# Tuning a minibinder against a DUF86 domain-containing protein

The target is a DUF86 domain-containing protein from the Bacteroidota/Chlorobiota group.

Target sequence: MSNRDNQILLAILEAIDKIFSYVQNIKNIKEFGINNQVLDASLMNFVVIGELANKLSNEFRNEITTIDWSAIKGFRNIIAHDYFGVNTEEVWQIIHNELPKLKKEIQNIVDLNGNIQRPMF

Starting binder: SDTEEEIEEIIRRFKSFLRNRSADADASELMEFFSQFFEEFVKVFLHHAKHHHHHGDDGGGFFSKLFKKFFEEFLEIMDEFLDDFFDDDD

Predicted structure:
């Protein structure tokens, strides 16, 4: 894994964590659907995740088959093309059912690379 | 239009900020910047789209087209910046 790919993965983790922080105090799907600030911030970070995933090397994406890269790109494309028509219930389900899995997979990859180059802090 | 001019100014400020950014900005600062700038961009569109909607607007296609035009421009700027941000050695 290149240093560039590793830095991109760290940025994806940051974007995921921002989404989790935005929804941290949102109790349910109904509350999410009426909070435009949280929704807009979440959608922007999903777009950023998709952009970052597209910048990962093809070699890296082909090696990592546990992540559905086309689904990540597809969701970014939905937001970019039809922003005001995005289904808020679907976004809520992605945040709670899919995004934690993505974070776990990326964190594992970063942790394995970090064990080779352990930072002082 | 006033809406279009307001959006173009936001995009110009976005470009200017990126050109003058600190070389030491990390990923967290980058994400915060994109989120804040994008939020301002969306607020302008929602404000003007909502105002038009209250007047029985036939221009829903106009605001959707305008949003797509500038959202694509925003994404292109972000794409070039992300390439530059991660391309410090190749």
């Amino acid at each position: 894994m290149s240093n560039r790919d590793n830095q991109i993965l760290l940025a994806i983790l940051e974007a995921i964590d921002k989404i989790f922080s935005y929804v941290q105090n949102i109790k349910n799907i109904k509350e999410f659907g009426i909070n435009n600030q949280v929704l807009d911030a979440s959608l922007m970070n999903f777009v950023v995740i998709g952009e970052l995933a597209n910048k990962l090397s093809n070699e890296f994406r082909n090696e990592i088959t546990t992540i559905d890269w086309s689904a990540i790109k597809g969701f970014r494309n939905i937001i970019a093309h039809d922003y005001f028509g995005v289904n808020t219930e679907e976004v809520w389900q992605i945040i709670h059912n899919e995004l934690p899995k993505l974070k776990k997979e990326i964190q594992n990859i970063v942790d394995l690379n970090g064990n080779i180059q352990r930072p002082m802090f | 239009s006033d809406t279009e001019e307001e959006i173009e100014e936001i995009i110009r400020r976005f470009k200017s900020f990126l050109r003058n950014r600190s070389a030491d900005a990390d990923a967290s600062e980058l994400m915060e910047f994109f989120s804040q700038f994008f939020e301002e961009f969306v607020k302008v569109f929602l404000h003007h789209a909502k105002h038009h909607h209250h007047h029985g607007d036939d221009g829903g296609g106009f605001f959707s087209k305008l949003f797509k035009k500038f959202f694509e421009e925003f994404l292109e700027i972000m794409d070039e910046f992300l390439d530059d941000f991660f391309d410090d050695d190749d």

Every structure and binding effect described here is computed rather than measured.

## F71L/F86Y

Consider the binder edits F71L/F86Y. Do they raise, lower or preserve predicted binding? They lower it. In the parent sequence, the best design so far, both residues sit on helix 3: F71 against target A80, and F86 against target Q7, I8 and L52. Losing one ring and adding a hydroxyl to the other may disturb this packing, but the variant has no reliable pose to inspect.

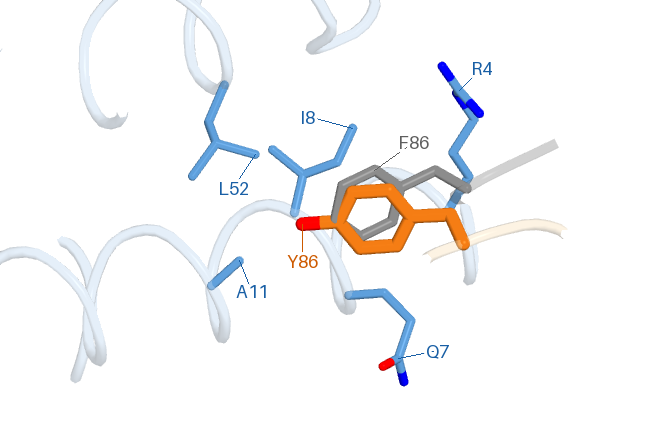
F86Y near target Q7, I8 and L52, with the old side chain gray, the new one orange and target residues blue. Here and below, any dashes link polar atoms that lie close in one sampled model; the text counts only contacts that most of the models share.

## F38Y/L75N

Is F38Y/L75N a stronger binder than the parent sequence? No, it is predicted to be weaker. F38, on helix 2, lies against target M44 and Y83, while L75, on helix 3, only grazes the target. Both edits add polar groups that could be costly to bury, though the variant's placement is uncertain.

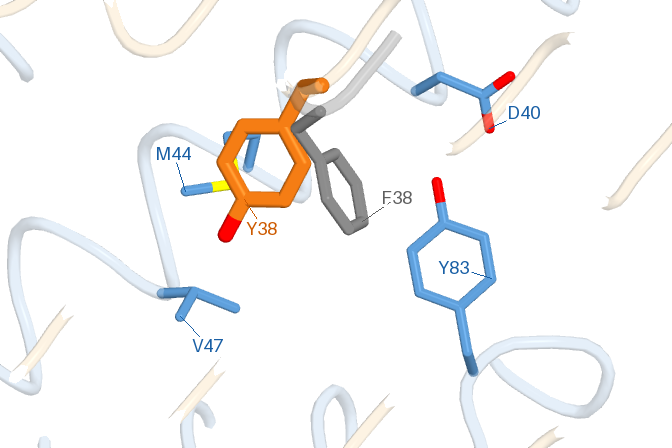
F38Y laid onto the earlier pose, near target M44 and Y83.

## V42S/F86I

What is your verdict on V42S/F86I: help, hindrance or neither? A large hindrance, by prediction. V42, on helix 2, rests against target D40 and Y83. Both it and F86 give up hydrophobic surface, a plausible cause, although no trustworthy pose emerges.

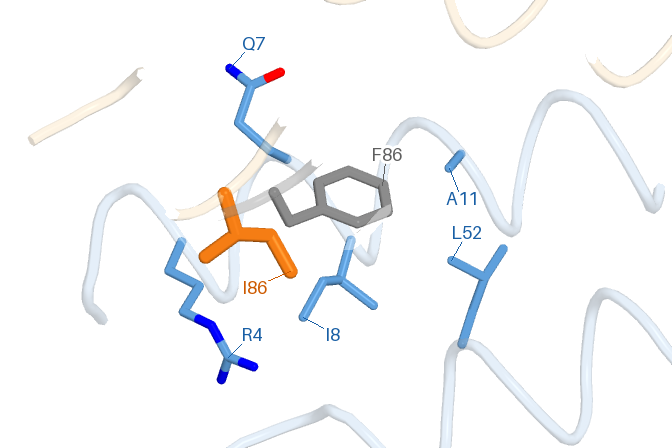
F86I near target Q7, I8 and L52.

## S35L/F86Q

Is a colleague right to think that S35L/F86Q binds more poorly than the parent sequence? Yes, predicted binding is much poorer. Leucine cannot make the hydrogen bond from S35, on helix 2, to target N45, and glutamine replaces a greasy ring with an amide. Either could matter, and the model cannot place the variant with confidence.

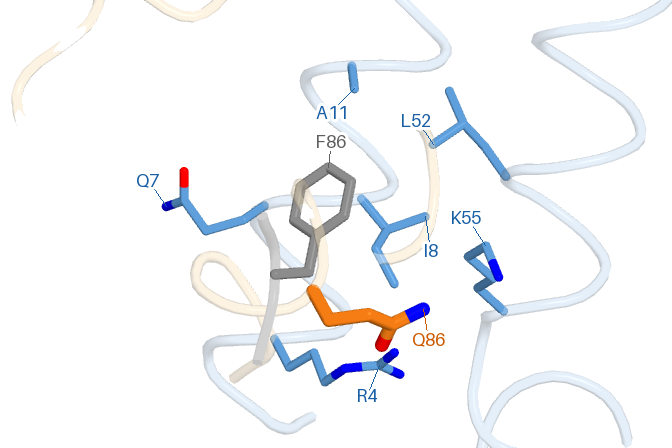
F86Q laid onto the earlier pose, near target Q7, I8 and L52.

## S35Y/D79Y

Does binding get worse or better with S35Y/D79Y? Much worse, the prediction says. D79, on helix 3, sits near the like-charged target E51 but forms a salt bridge with target K55. Tyrosine removes that charge, and at position 35 it may be too bulky. Without a dependable pose, both explanations are tentative.

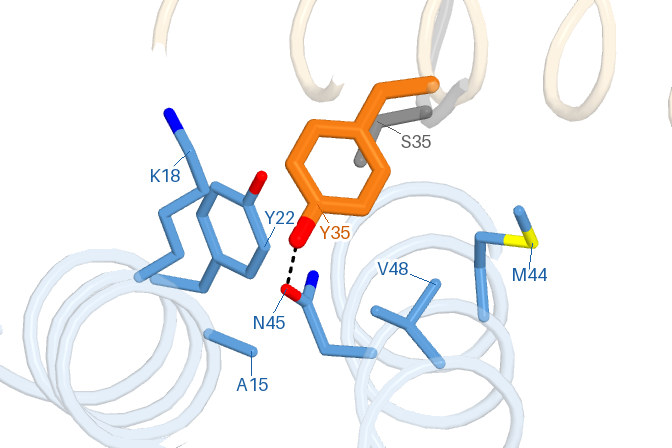
S35Y near target K18, Y22 and N45.

## F67L/D83N

Does F67L/D83N make the association less stable? Yes, far less stable in the model. On helix 3, F67 meets target Y83 and F84, and D83 forms salt bridges with target R4 and K55. The edits remove an aromatic ring and a complementary charge, and the variant's pose is again unresolved.

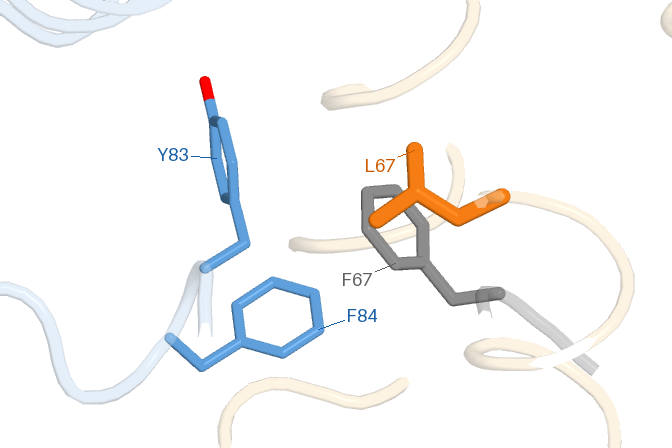
F67L near target Y83 and F84.

## E39D/L46R

Take E39D/L46R, both on helix 2. Does predicted binding rise, fall or hold? It rises, and this becomes the parent sequence. L46 touches target F84; arginine keeps that contact and adds a hydrogen bond to target N36 and a salt bridge to target D40. Its long stem and charged tip probably suit this mixed surface. Binder F45 also gains contact with F84, while D39 lets go of target Q37 and binder S35 loses its bond to target N45.

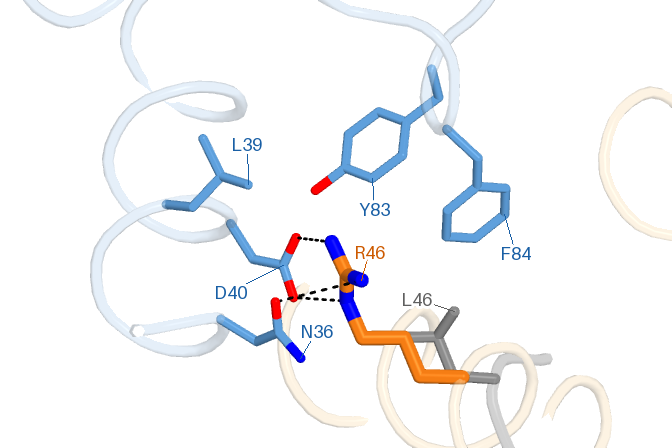
L46R near target N36, D40 and F84.

## F38M/R46K

Does F38M/R46K bind more strongly than the new parent sequence? No, computed binding is weaker. Methionine keeps target M44 but loses Y83. Lysine retains target D40 and F84 but loses N36, suggesting that arginine offers more than charge. Binder D87 also loses a salt bridge to target R4.

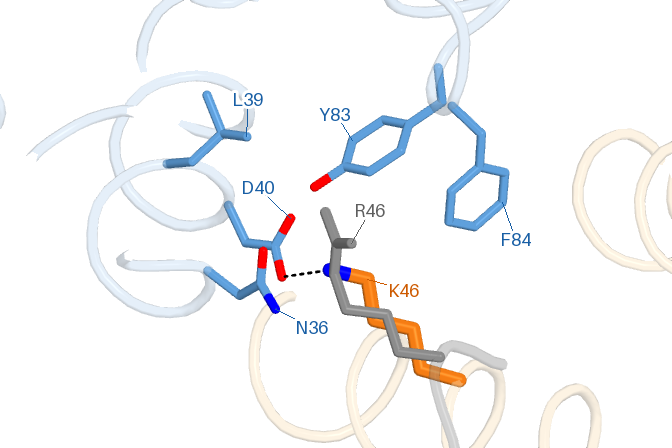
R46K near target N36, D40 and F84.

## F86Q/D87Q

Would you call F86Q/D87Q a help, a hindrance or neither? A predicted hindrance. Q86 abandons target Q7, I8, A11 and L52 for R4, and Q87, in the loop after helix 3, loses the salt bridge to R4. The pose shifts and helix 2 rearranges its contacts, as though an anchor has slipped.

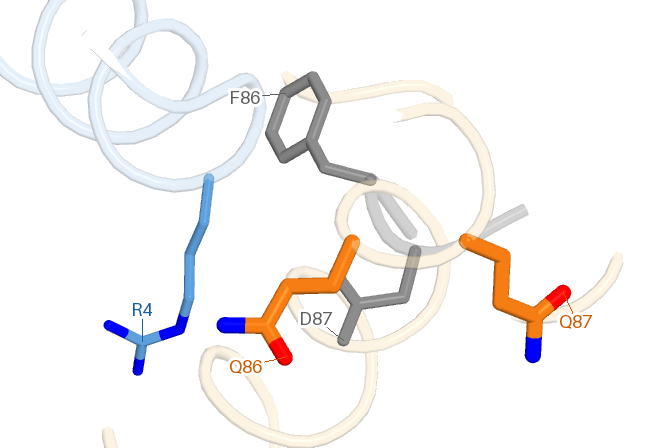
F86Q/D87Q near target R4, with the old binder laid onto the new pose.

## E32D/S35T

Suppose a colleague expects E32D/S35T to bind more poorly. Do you agree? The prediction is stronger binding, and both edits carry forward. In the parent sequence, these helix 2 residues hardly reach the target. Now D32 forms a salt bridge with target K18, and T35 hydrogen-bonds to target Y22 and N45 while touching A41. Threonine seems to add packing without sacrificing a small hydroxyl side chain. Binder S28 also gains a hydrogen bond to K18.

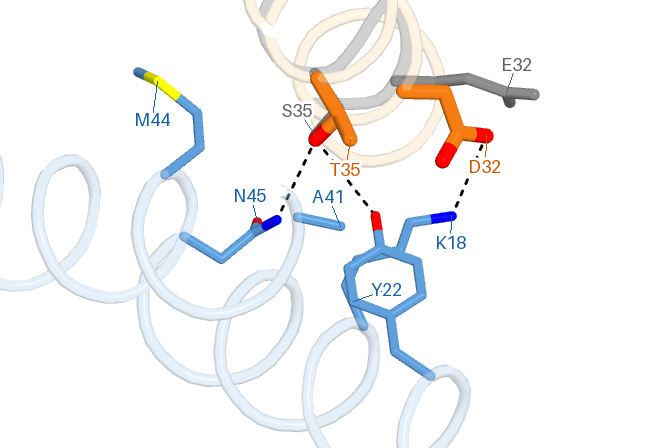
E32D/S35T near target K18, Y22, A41 and N45.

## D83M/F86W

Is binding better or worse with D83M/F86W? Far worse, by computation. Tryptophan touches the same target residues as F86, but methionine forfeits the salt bridges to target R4 and K55. The lost charge is the likelier cause, though the trial does not isolate it.

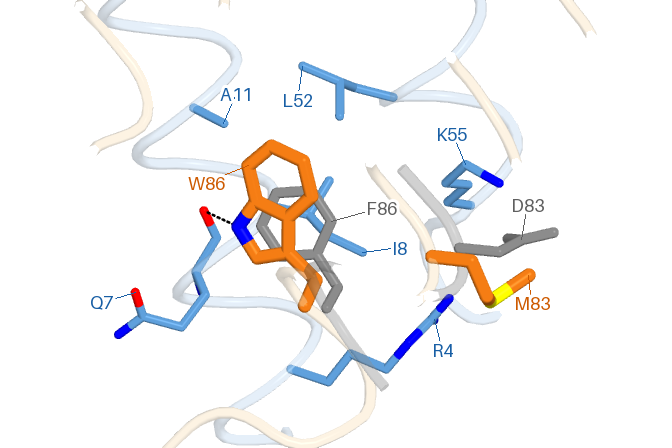
D83M/F86W near target R4, I8, L52 and K55.

## M31H/F45Y

Does M31H/F45Y destabilize the complex? Yes, it is predicted to do so greatly. On helix 2, H31 keeps methionine's contacts with target A15, K18 and V48 but loses A11, and Y45 still meets target F84. Binder T35 and R46 lose hydrogen bonds to target Y22 and N36. A polar ring may suit the largely nonpolar site at 31 poorly.

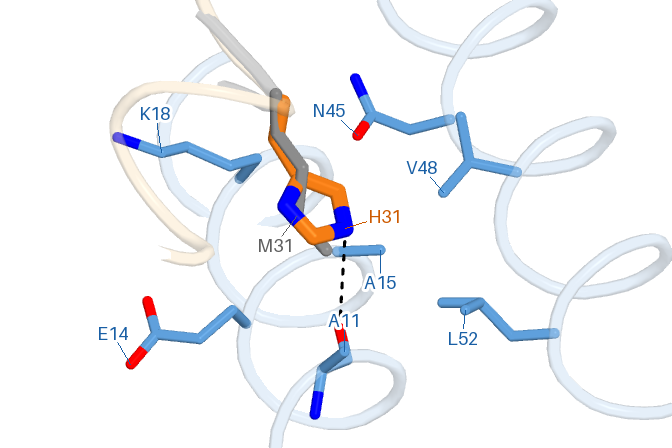
M31H near target A11, A15, K18 and V48.

## F67V/L75N

Consider F67V/L75N. Is predicted binding raised, lowered or preserved? It is lowered sharply. Valine reaches target Y83 but no longer F84, and position 75 trades contact with target A80 for E51. Helix 2 loses contacts too, so weakened hydrophobic packing may unsettle the wider interface.

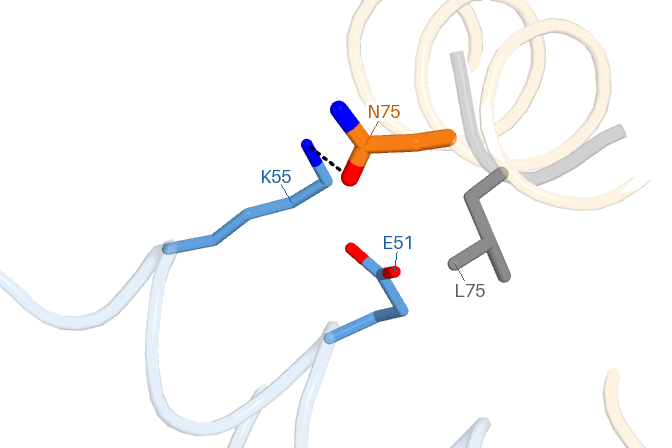
L75N near target E51 and K55, with the old binder laid onto the new pose.

## S28D/F38V

Is S28D/F38V stronger than the parent sequence? No, it is modelled as much weaker. On helix 2, aspartate replaces serine's hydrogen bond to target K18 with a likely repulsion from target E14. Valine keeps target M44 but falls short of D40 and Y83, and binder T35 loses target A41 and N45.

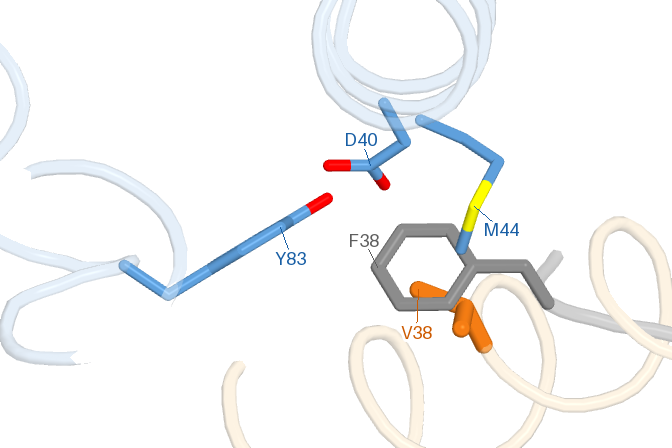
F38V near target D40, M44 and Y83.

## L75Y/D83R

How would you judge L75Y/D83R: helpful, harmful or neither? Very harmful to predicted binding. Tyrosine leaves target A80, hydrogen-bonds to target E51 and touches R76. Arginine, however, breaks the salt bridges to target R4 and K55 and brings a positive charge to a positive patch, which probably outweighs the new contacts.

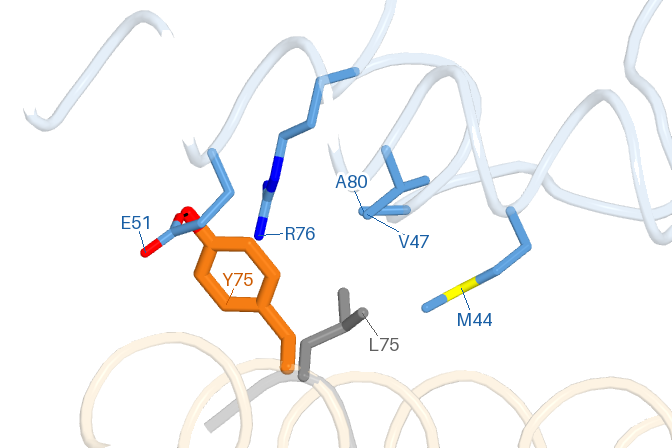
L75Y near target E51, R76 and A80.

## F71R/D89K

Is it true, as a colleague suspects, that F71R/D89K binds more poorly? Yes, according to the prediction. R71 hydrogen-bonds to the backbone of target A80 and touches H81, but loses phenylalanine's contact with target Y83. In the terminal loop, where D89 has no steady partner, K89 reaches target N3, R4 and Q7. These additions apparently cannot repay the lost aromatic packing.

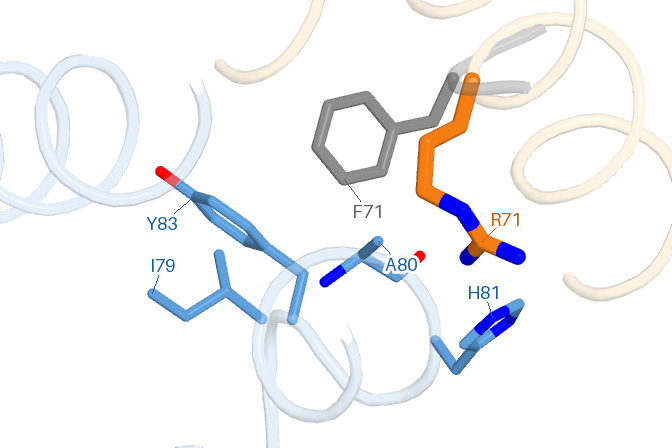
F71R near target A80, H81 and Y83.

## F71L/D83F

Does F71L/D83F make binding worse or better? Much worse, in the model. Leucine holds target A80 but loses Y83, and binder F83 cannot form the salt bridges to target R4 and K55. Binder L75, M78 and D79 also shed contacts, suggesting that helix 3 sits less snugly.

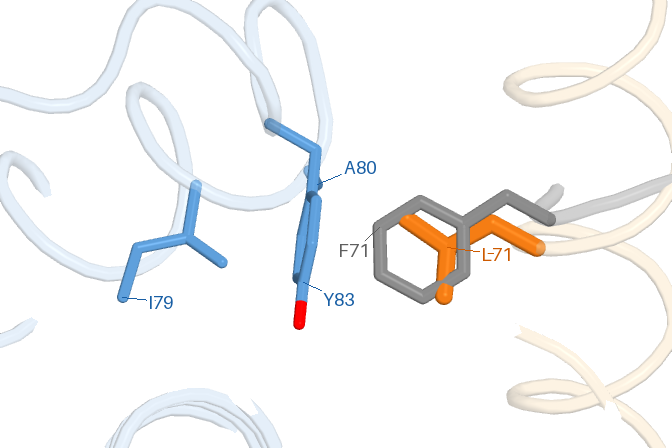
F71L near target I79, A80 and Y83.

## A27I/M31I

Does A27I/M31I make the association less stable? No, it is predicted to become more stable, and both edits are kept. On helix 2, I27 retains alanine's contact with target A11. I31 keeps target A15, K18 and V48 and exchanges A11 for E14, while binder S28 and D32 engage K18 further. The branched side chains may fill this surface better. Binder T35 loses its bond to target Y22, so that bond appears dispensable.

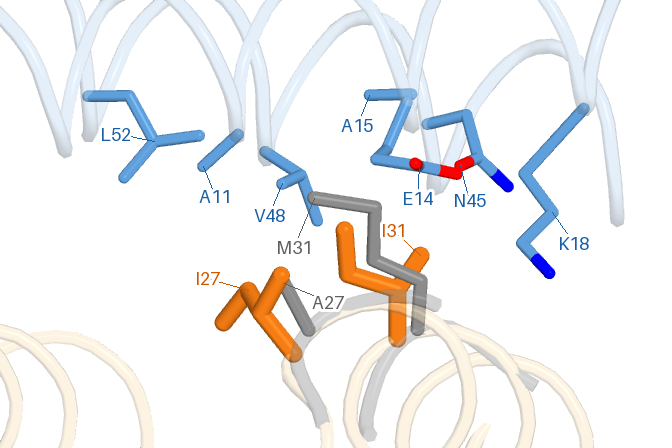
A27I/M31I near target A11, E14, A15, K18 and V48.

## What this target wants from a binder

The best design carries A27I/M31I/E32D/S35T/E39D/L46R and is predicted to bind far better than the starting binder, with a confidently modelled interface.

Final binder: SDTEEEIEEIIRRFKSFLRNRSADADISELIDFFTQFFDEFVKVFRHHAKHHHHHGDDGGGFFSKLFKKFFEEFLEIMDEFLDDFFDDDD

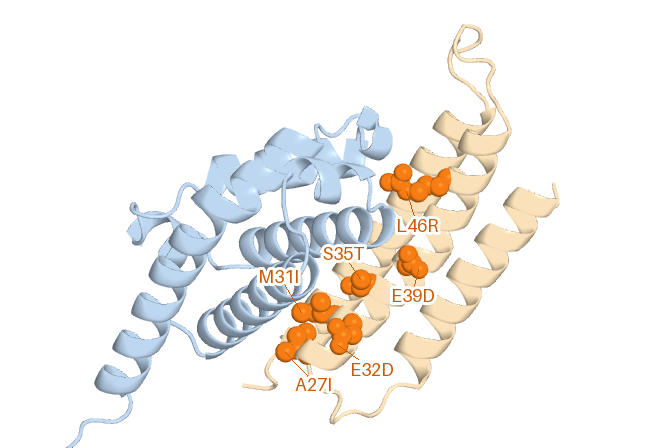
The final complex, with the target pale blue, the binder pale orange and the side chains that differ from the start as orange spheres.

Because the edits come in pairs, each positional preference is an inference. The predictions favor a hydrophobic center: binder F38, F67 and F71 around target Y83, supported by binder V42, F45 and L75. Binder F74 and M78 cover target M44, and binder L82 and F86 cover target L52, though F74, M78 and L82 go untested. Isoleucines at binder positions 27 and 31 suit the patch around target A11 and A15.

Around this center, the predictions favor matched polar partners: binder S28 and D32 for target K18, a small hydroxyl residue such as T35 for target N45, R46 for target N36 and D40, and acidic D79 and D83 for the basic patch of target K55 and R4.

They disfavor replacing the phenylalanines at 38, 67, 71 and 86, crowding position 35, making positions 31 or 75 more polar, placing an acid at 28 beside target E14, and removing or reversing the charge at 83.